# Side-chain edits to a nanobody against a Streptomyces helix-turn-helix protein

A helical surface that mixes charged and nonpolar side chains poses a chemical problem for a binder. Covering the nonpolar groups also strips water from the charged ones, which then need new partners. The target here, a helix-turn-helix domain-containing protein from Streptomyces, presents such a surface. All structures and binding effects described below are computed, and none has been measured.

Target sequence: MRRLPKGEERASLAADFARLYEDEQLSIRAIQARTGYSYTGIRTLLIEARVTFREPARSETTLALADDCARLYRRDLSIRAVAAEVGYGYRYTRDLIVLGGAVLRDGDGRSRTAAVEASR

Starting nanobody (VHH) sequence: QVQLVESGGGLVQPRGSLRLSCAASGFTFNILGMSWYRQAPGKEREMVSTIVFKRGTTNYSDSVKGRFTISRDNAKNTVYLHMNSLKPEDTAVYYCNAFTGRDDPWGQGTQVTVSS

Predicted starting complex, target first:
């Protein structure tokens, strides 16, 4: 995990993160994947750059759980199987899988839209 | 960290059987589960089977369902892949993969060859 710089280098990095967040519309997790800085470090520099956040702050405990959910899902477990393993409901578990960076399989990402289309 | 060693691969006739083993050593208390993957020449690595340690949930790819069984020796940090009704299409290097709270280490692989 990369440490945050100080001084002018810190300000330059914060500006880079702000560009990724605001101009490229990357999530904090996507910035983390691209740059290797911690979620907390990125969020700290985005605060220093005075961005308006589109997403709530995430605890390290929630991020770790999300990573676990995504790992299980990538091993072809269903959302329900992942939910049973981690002890949460279906919708929250699906949200955690996405937060953990997994791409939902066909049929898993359409909770409202897919249900409406299927009922027609 | 966690080291994984696969064994049990070899040459086998069609419709034969093999048992692969994956022994985990080192800092193993963080392992959440283990998977078998395989990679045939010129193909992408694909998931074969997974076992999740907490509840014992197992999963299989469609291509091996009904023929392969994943199991764990709870007293040992060892996972097995029991392979039955083997086909030439099962020829591949089989890799063990663990998923932990930190990373997903891989073994070096064991070759399975089903003669045609």
């Amino acid at each position: 995990m990369r440490r945050l710089p100080k001084g002018e280098e810190r300000a330059s990095l914060a500006a880079d993160f702000a560009r990724l967040y605001e101009d490229e519309q990357l999530s904090i997790r996507a910035i983390q994947a691209r740059t290797g800085y911690s979620y907390t470090g990125i969020r700290t520099l985005l605060i220093e750059a005075r961005v308006t956040f589109r997403e709530p702050a995430r605890s390290e405990t929630t991020l770790a759980l999300a990573d676990d959910c995504a790992r299980l899902y990538r091993r072809d477990l269903s959302i329900r199987a992942v939910a049973a393993e981690v002890g949460y409901g279906y919708r929250y578990t699906r949200d955690l899988i996405v937060l953990g960076g997994a791409v939902l399989r066909d049929g898993d990402g359409r909770s409202r839209t897919a249900a409406v289309e299927a009922s027609r | 960290q966690v080291q994984l060693v696969e064994s049990g691969g070899g040459l086998v006739q069609p419709r034969g059987s093999l048992r692969l083993s994956c022994a985990a050593s080192g800092f193993t208390f963080n392992i959440l589960g283990m998977s078998w993957y395989r990679q045939a020449p010129g193909k992408e690595r694909e998931m074969v089977s997974t076992i999740v340690f907490k509840r014992g949930t197992t999963n299989y790819s469609d291509s091996v369902k009904g023929r392969f069984t994943i199991s764990r020796d709870n007293a040992k940090n060892t996972v097995y892949l029991h392979m039955n009704s083997l086909k030439p299409e099962d020829t591949a290097v089989y890799y063990c993969n663990a998923f932990t709270g930190r990373d997903d280490p891989w073994g070096q692989g064991t070759q399975v060859t089903v003669s045609s």

Residues are numbered sequentially along each chain, without an antibody numbering scheme. Each trial edits the working design, meaning the best binder so far. The starting design has no reliably predicted position on the target.

## CDR2 and the neighboring loops

Trial 1. Versus the working design, changing CDR2 Thr57 to Ser is predicted to weaken binding. The edit removes a methyl group and keeps the hydroxyl. Neither version docks convincingly, so contacts cannot explain the difference.

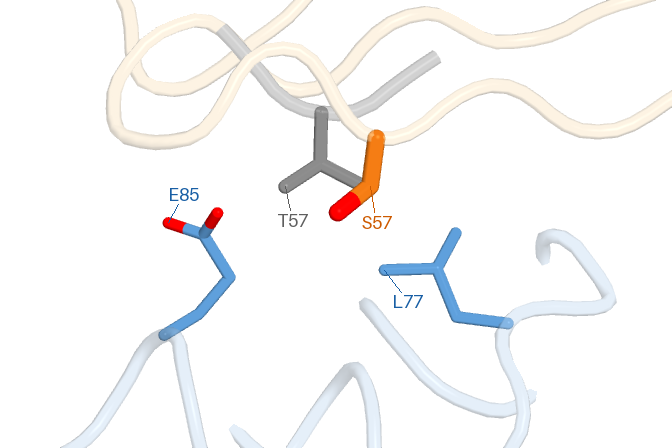
Thr57 to Ser near target Leu77 and Glu85, with the old side chain gray, the new one orange and target residues blue. Dashes in these pictures mark polar contacts in a single prediction; the text goes by what most predictions agree on, which may be fewer bonds.

Trial 2. Modeling suggests that, upon changing Thr50 to Ser and Gly56 to His in CDR2 and Arg102 to Gly in CDR3, the binder loses affinity. Its placement remains uncertain, and the effects of the three edits cannot be separated.

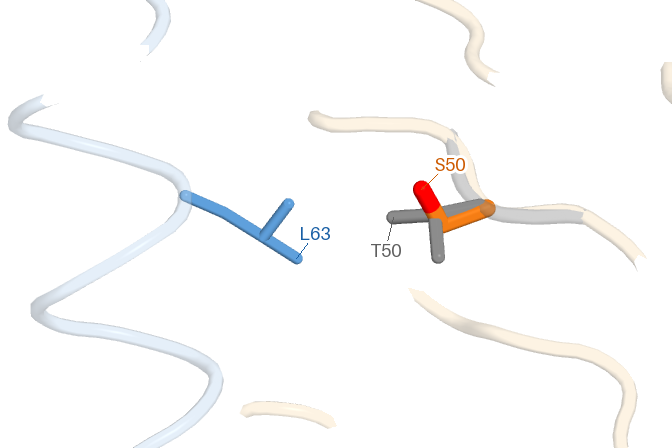
Thr50 to Ser with target Leu63, the old binder laid onto the new pose.

Trial 3. The predicted effect of changing CDR2 Val52 to Thr is a large improvement in binding. A defined pose emerges, in which Thr52 packs against target Leu77 and Glu85 and hydrogen bonds to Glu85. Threonine has nearly the shape of valine, with a hydroxyl in place of one methyl. It probably suits this spot because it offers a nonpolar face to the leucine and a donor to the glutamate. The edit is carried forward.

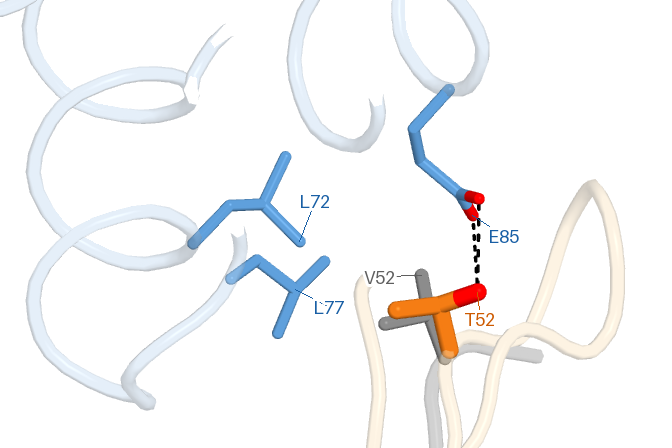
Val52 to Thr with target Leu72, Leu77 and Glu85.

## The loops facing target Asp68, Arg71 and Arg75

Trial 4. With CDR3 Gly101 changed to Arg, the binder is predicted to underperform the working design. The glycine backbone hydrogen bonds to target Arg71, whereas the arginine packs against target Asp68 and forms a salt bridge with it. Elsewhere, binder Thr52 gains contact with target Leu72, and binder Asn59 loses its hydrogen bond to the backbone of target Arg75. In this setting, the ion pair apparently does not make up for the lost hydrogen bonds.

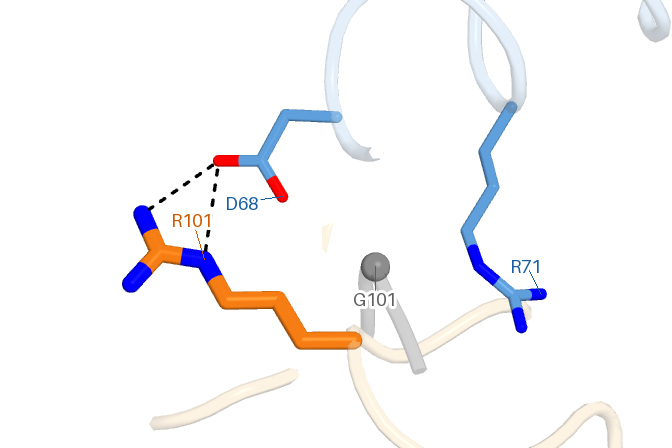
Gly101 to Arg with target Asp68 and Arg71.

Trial 5. Against the working design, the combination of Phe29 to Ser, Lys54 to Ile and Gly101 to Arg is expected to bind far worse. The variant has no dependable pose. Before the edits, Lys54 rests on target Glu85 and hydrogen bonds to it through the backbone, while Phe29 of CDR1 makes no persistent target contact. Arg101 alone still docks in trial 4, which points to the other edits or to the combination.

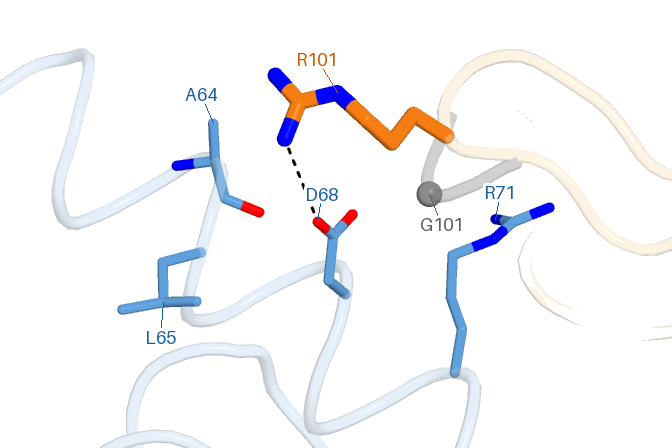
Gly101 to Arg with target Ala64, Leu65, Asp68 and Arg71.

Trial 6. Modeling suggests that changing Thr57 to Trp, Arg102 to Tyr and Asp103 to Glu costs the binder affinity. Trp57 packs against target Leu77 and Ala81, which the threonine only grazes. Tyr102 keeps the backbone hydrogen bond to target Arg71 and reaches target Thr40 and Thr44, while Glu103 stays peripheral. However, binder Met47, Thr50 and Asn59 all lose their contacts with target Arg75. The new aromatic packing may come at the expense of the central fit.

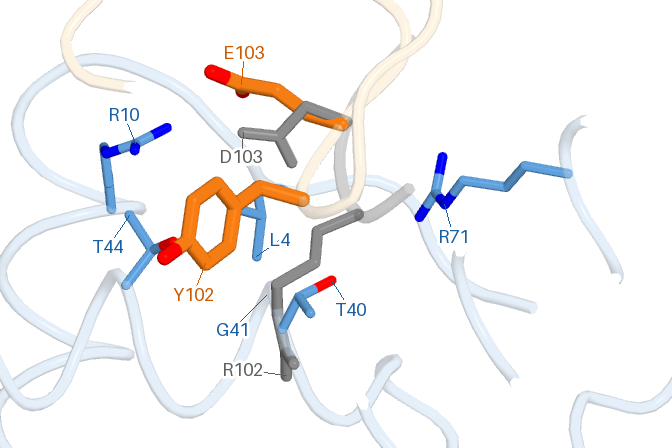
Arg102 to Tyr and Asp103 to Glu with target Leu4, Arg10, Thr40, Gly41, Thr44 and Arg71, the old binder laid onto the new pose.

Trial 7. The computed effect of changing Leu32 to Met, Phe53 to Val and Lys54 to Arg is a large reduction in binding. In the working design, Leu32 lies against target Asp68, and Phe53 and Lys54 adjoin target Glu85. The edits thus touch both ends of the site, and the variant cannot be placed with confidence. No single edit can be blamed.

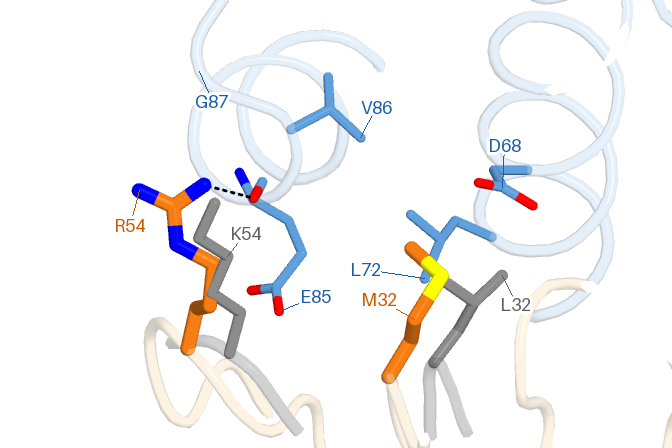
Leu32 to Met and Lys54 to Arg with target Asp68, Leu72, Glu85, Val86 and Gly87.

Trial 8. With Leu32 changed to Trp, Ser35 to Arg and Asp103 to Glu, the binder falls far below the working design in predicted affinity. No clear pose survives. Ser35 sits at the edge of target Arg75, so an arginine there could bring like charges together. Trp32 may also crowd target Asp68, although this trial cannot separate these possibilities.

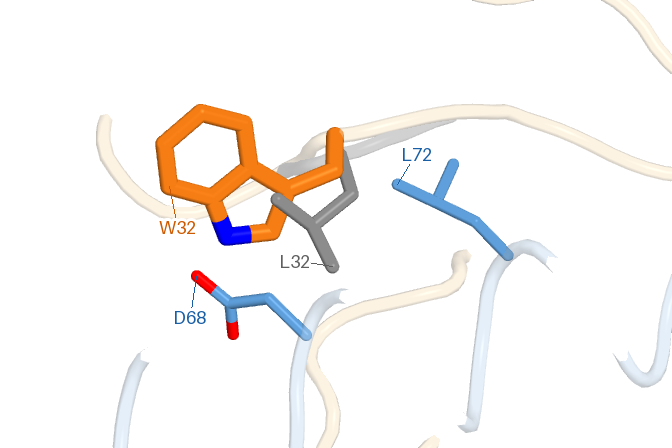
Leu32 to Trp with target Asp68 and Leu72, the variant laid onto the earlier design's pose.

Trial 9. Versus the working design, Thr50 to Leu is predicted to bind much worse. Leucine keeps the threonine's contact with target Arg75 and adds one with target Leu77. Yet binder Met47 and Asn59 lose their contacts with Arg75, and binder Phe99 leaves target Arg71. The larger side chain plausibly acts as a wedge, improving its own packing while displacing its neighbors.

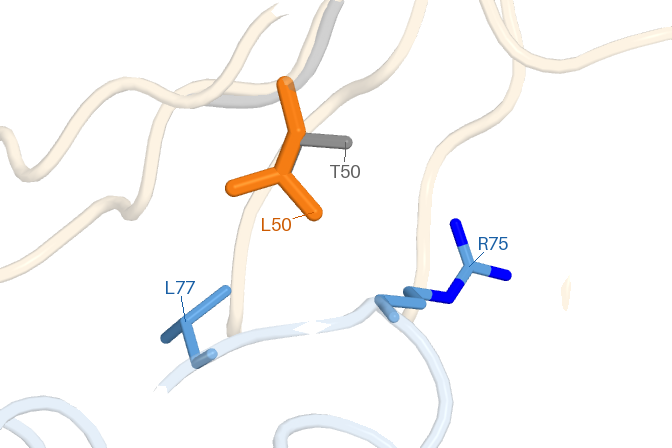
Thr50 to Leu with target Arg75 and Leu77, the old binder laid onto the new pose.

## CDR3 and the surrounding contacts

Trial 10. Modeling suggests that, upon changing Arg55 to Ala, Phe99 to Leu and Asp104 to Glu, the binder gains affinity. Ala55 gives up packing against target Glu85 but keeps both the backbone hydrogen bond to it and the contact with target Ala84. Leu99, like the phenylalanine, lies against target Arg71, Leu72 and Arg75. Glu104 preserves the salt bridges to both arginines with a longer side chain.

Elsewhere, the backbone of binder Phe53 gains a hydrogen bond to target Glu85, and binder Thr57 settles against target Ala81. A backbone hydrogen bond to target Arg71 passes from binder Arg102 to Asp103, while binder Met47 and Thr50 loosen from target Arg75. The gain may reflect this overall reseating, and all three edits are carried forward.

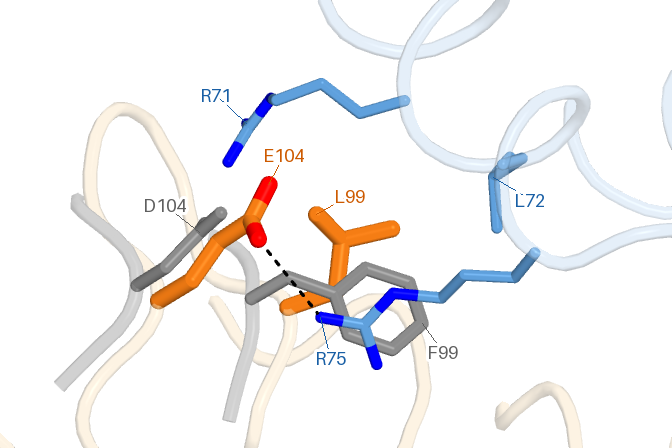
Phe99 to Leu and Asp104 to Glu with target Arg71, Leu72 and Arg75.

Trial 11. The predicted effect of returning Leu99 to Phe is to reduce binding. The ring contacts target Leu72 and Arg75 but here misses Arg71, which also loses its hydrogen bond to the backbone of binder Asp103. Binder Met47 regains target Arg75. This isolated reversal supports a contribution from Leu99 in trial 10. Phenylalanine does reach Arg71 in earlier designs, so the advantage of leucine is probably a subtle matter of fit.

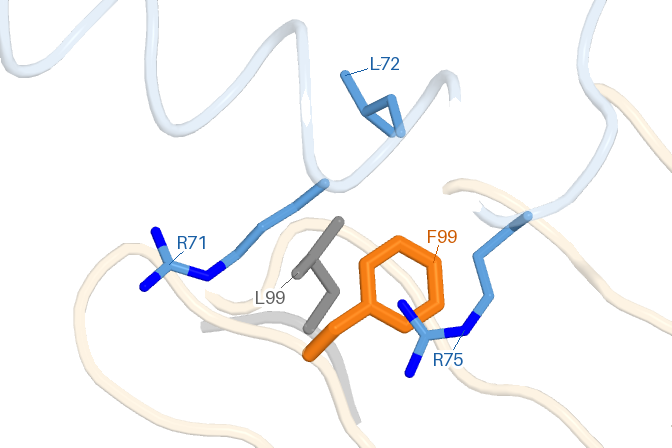
Leu99 to Phe with target Arg71, Leu72 and Arg75.

Trial 12. With Thr50 changed to Ser, Asn59 to Ile and Gly101 to Asn, the binder is expected to underperform the working design. Ser50 loses the threonine's light contact with target Arg75, and Asn101, like the glycine, only brushes target Asp68 and Arg71. Ile59 packs against target Asp76 and Leu77 but cannot reproduce the asparagine's hydrogen bonds to the backbone of Arg75 and Asp76. Losing that amide is a plausible cause, though it is not tested alone.

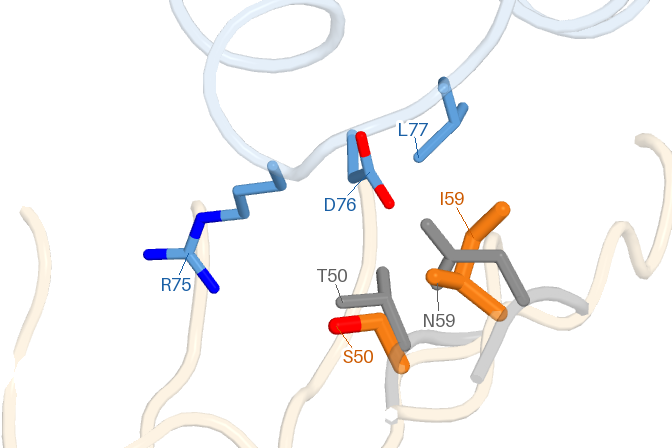
Asn59 to Ile and Thr50 to Ser with target Arg75, Asp76 and Leu77.

Trial 13. Compared with the working design, Leu32 to Trp is predicted to bind far worse. Leucine packs against target Asp68, whereas the tryptophan variant finds no reliable pose. The indole is probably too bulky for this position, and this edit alone could account for the result of trial 8.

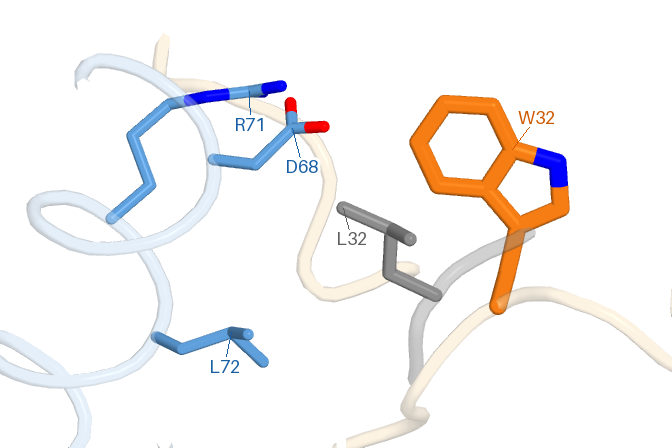
Leu32 to Trp with target Asp68, Arg71 and Leu72, the variant laid onto the earlier design's pose.

Trial 14. Modeling suggests that changing Gly33 to Ala, Thr57 to Ser and Gly101 to Arg raises the binder's affinity. Arg101 replaces a marginal contact with a salt bridge to target Asp68. The light touch at binder position 33 moves from target Arg75 to Leu72, and Ser57 stays against target Ala81. Binder Met47 gains target Asp76 and binder Thr50 regains target Arg75, while the backbone of binder Asp103 loses its bond to target Arg71.

All three edits are carried forward. Ser57 and Arg101 are each unfavorable alone in earlier designs, so either their value depends on context or Ala33 supplies the gain. Notably, Arg101 now pairs with Asp68 without costing binder Asn59 its hydrogen bond to target Arg75.

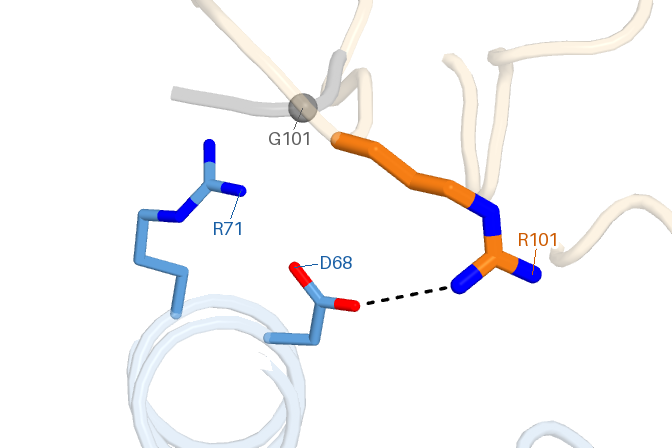
Gly101 to Arg with target Asp68 and Arg71.

## The CDR2 turn beside target Glu85

Trial 15. The computed effect of changing Thr52 to Lys, Lys54 to Tyr and Arg101 to Tyr is a steep drop in binding. The variant has no trustworthy pose. The edits remove both the hydroxyl that bonds to target Glu85 and the charge that pairs with target Asp68. Lys52 could in principle pair with the glutamate but may be too long for the space beside target Leu77. The individual contributions are unresolved.

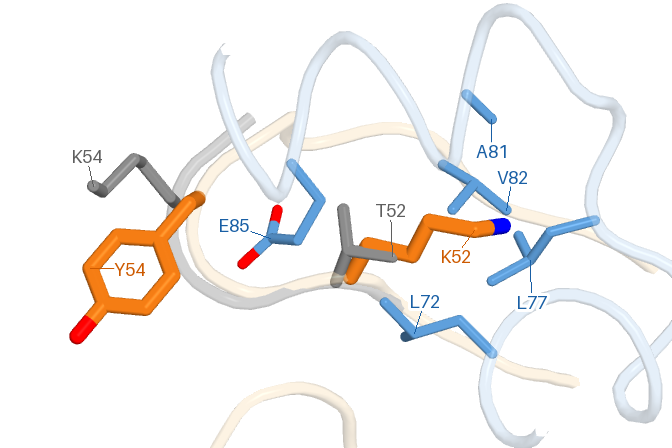
Thr52 to Lys and Lys54 to Tyr with target Leu72, Leu77, Ala81, Val82 and Glu85, the variant laid onto the earlier design's pose.

Trial 16. With Lys54 changed to Val, Ala55 to Arg and Leu99 to Phe, the binder is predicted to trail the working design by a wide margin. The backbone hydrogen bonds to target Glu85 persist, both Val54 and Arg55 pack against that residue, and Phe99 has the same partners as the leucine. Val54 also reaches target Ala33 and Arg34, and binder Phe27 meets target Asp16, Arg19 and Leu20. These added contacts do not explain the decline, although Phe99 is already disfavored in trial 11.

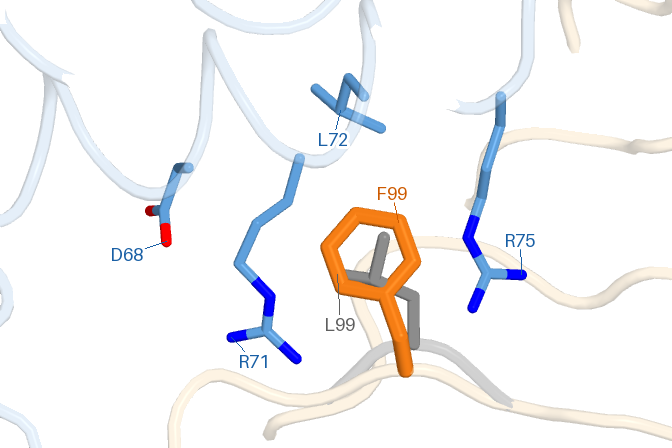
Leu99 to Phe with target Asp68, Arg71, Leu72 and Arg75, the old binder laid onto the new pose.

Trial 17. Versus the working design, Lys54 to Arg is predicted to bind about equally well. Arginine keeps the positive charge and the backbone hydrogen bond to target Glu85, and adds some packing against it. The main chain, which both residues share, appears to supply the useful interaction. Lys54 is retained.

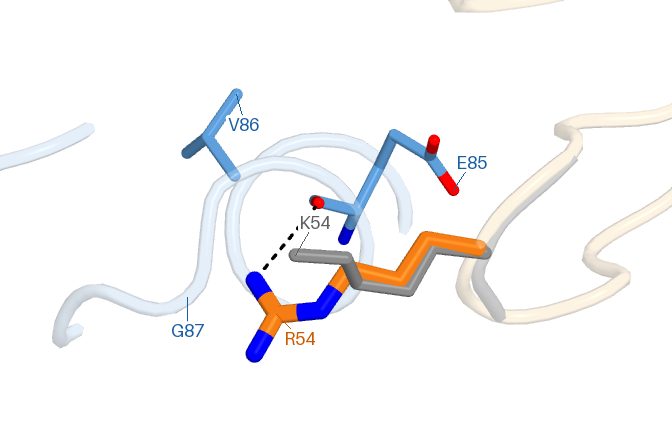
Lys54 to Arg with target Glu85, Val86 and Gly87.

Trial 18. Modeling suggests that, upon changing Gly56 to Arg, the binder keeps roughly the same affinity. Both residues only skim target Glu85, and no salt bridge forms. The added charge probably faces solvent, and the edit is not adopted.

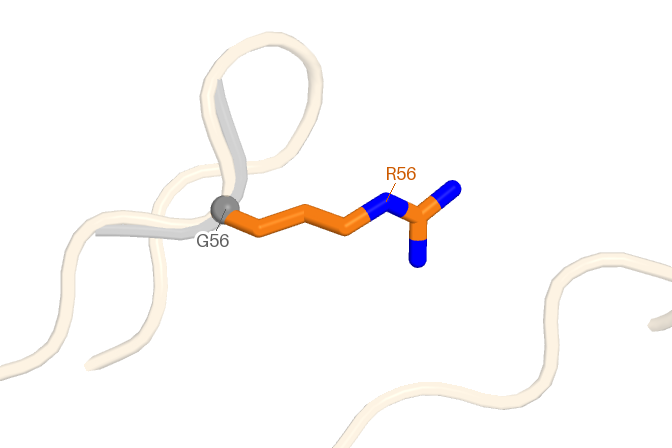
Gly56 to Arg, with no target residue close enough to be drawn.

## The assembled interface

The best design overall is that of trial 14, which carries Gly33 to Ala, Val52 to Thr, Arg55 to Ala, Thr57 to Ser, Phe99 to Leu, Gly101 to Arg and Asp104 to Glu. It is predicted to bind far better than the starting design, with moderate confidence in the modeled interface.

Final sequence: QVQLVESGGGLVQPRGSLRLSCAASGFTFNILAMSWYRQAPGKEREMVSTITFKAGSTNYSDSVKGRFTISRDNAKNTVYLHMNSLKPEDTAVYYCNALTRRDEPWGQGTQVTVSS

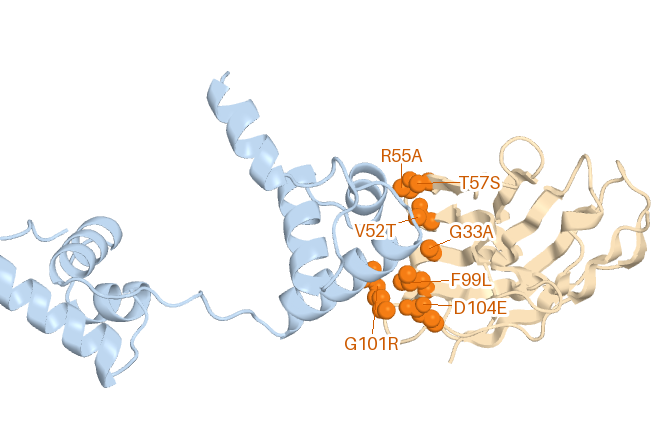
The whole final complex, with the target pale blue, the binder pale orange and the side chains that differ from the start as orange spheres.

Around target Glu85, the predictions favor a compact hydrogen bond donor at binder position 52, where threonine also packs against target Leu77. The backbone of binder residues 53 to 55 adds hydrogen bonds to the same glutamate. Small side chains, binder Ala55 and Ser57, cover target Ala84 and Ala81, and the amide of binder Asn59 engages the backbone of target Arg75 and Asp76.

Around target Arg71, Leu72 and Arg75, they favor leucine over phenylalanine at binder position 99, with an acid at position 104 bridging both arginines. Binder Ser35 and Asn97 hydrogen bond to Arg75, Met47 and Thr50 pack against it, and the Thr100 backbone bonds to Arg71. Target Asp68 is met by binder Leu32 and by Arg101, whose salt bridge accompanies a predicted gain only in combination with other edits.

The predictions argue against tryptophan at binder position 32, leucine at position 50 and, more tentatively, loss of the amide at position 59. Arginine at position 54 or 56 is tolerated but offers no evident benefit. Overall, they favor modestly sized side chains that keep the polar contacts to target Arg75 and Glu85 intact over larger ones that merely add packing.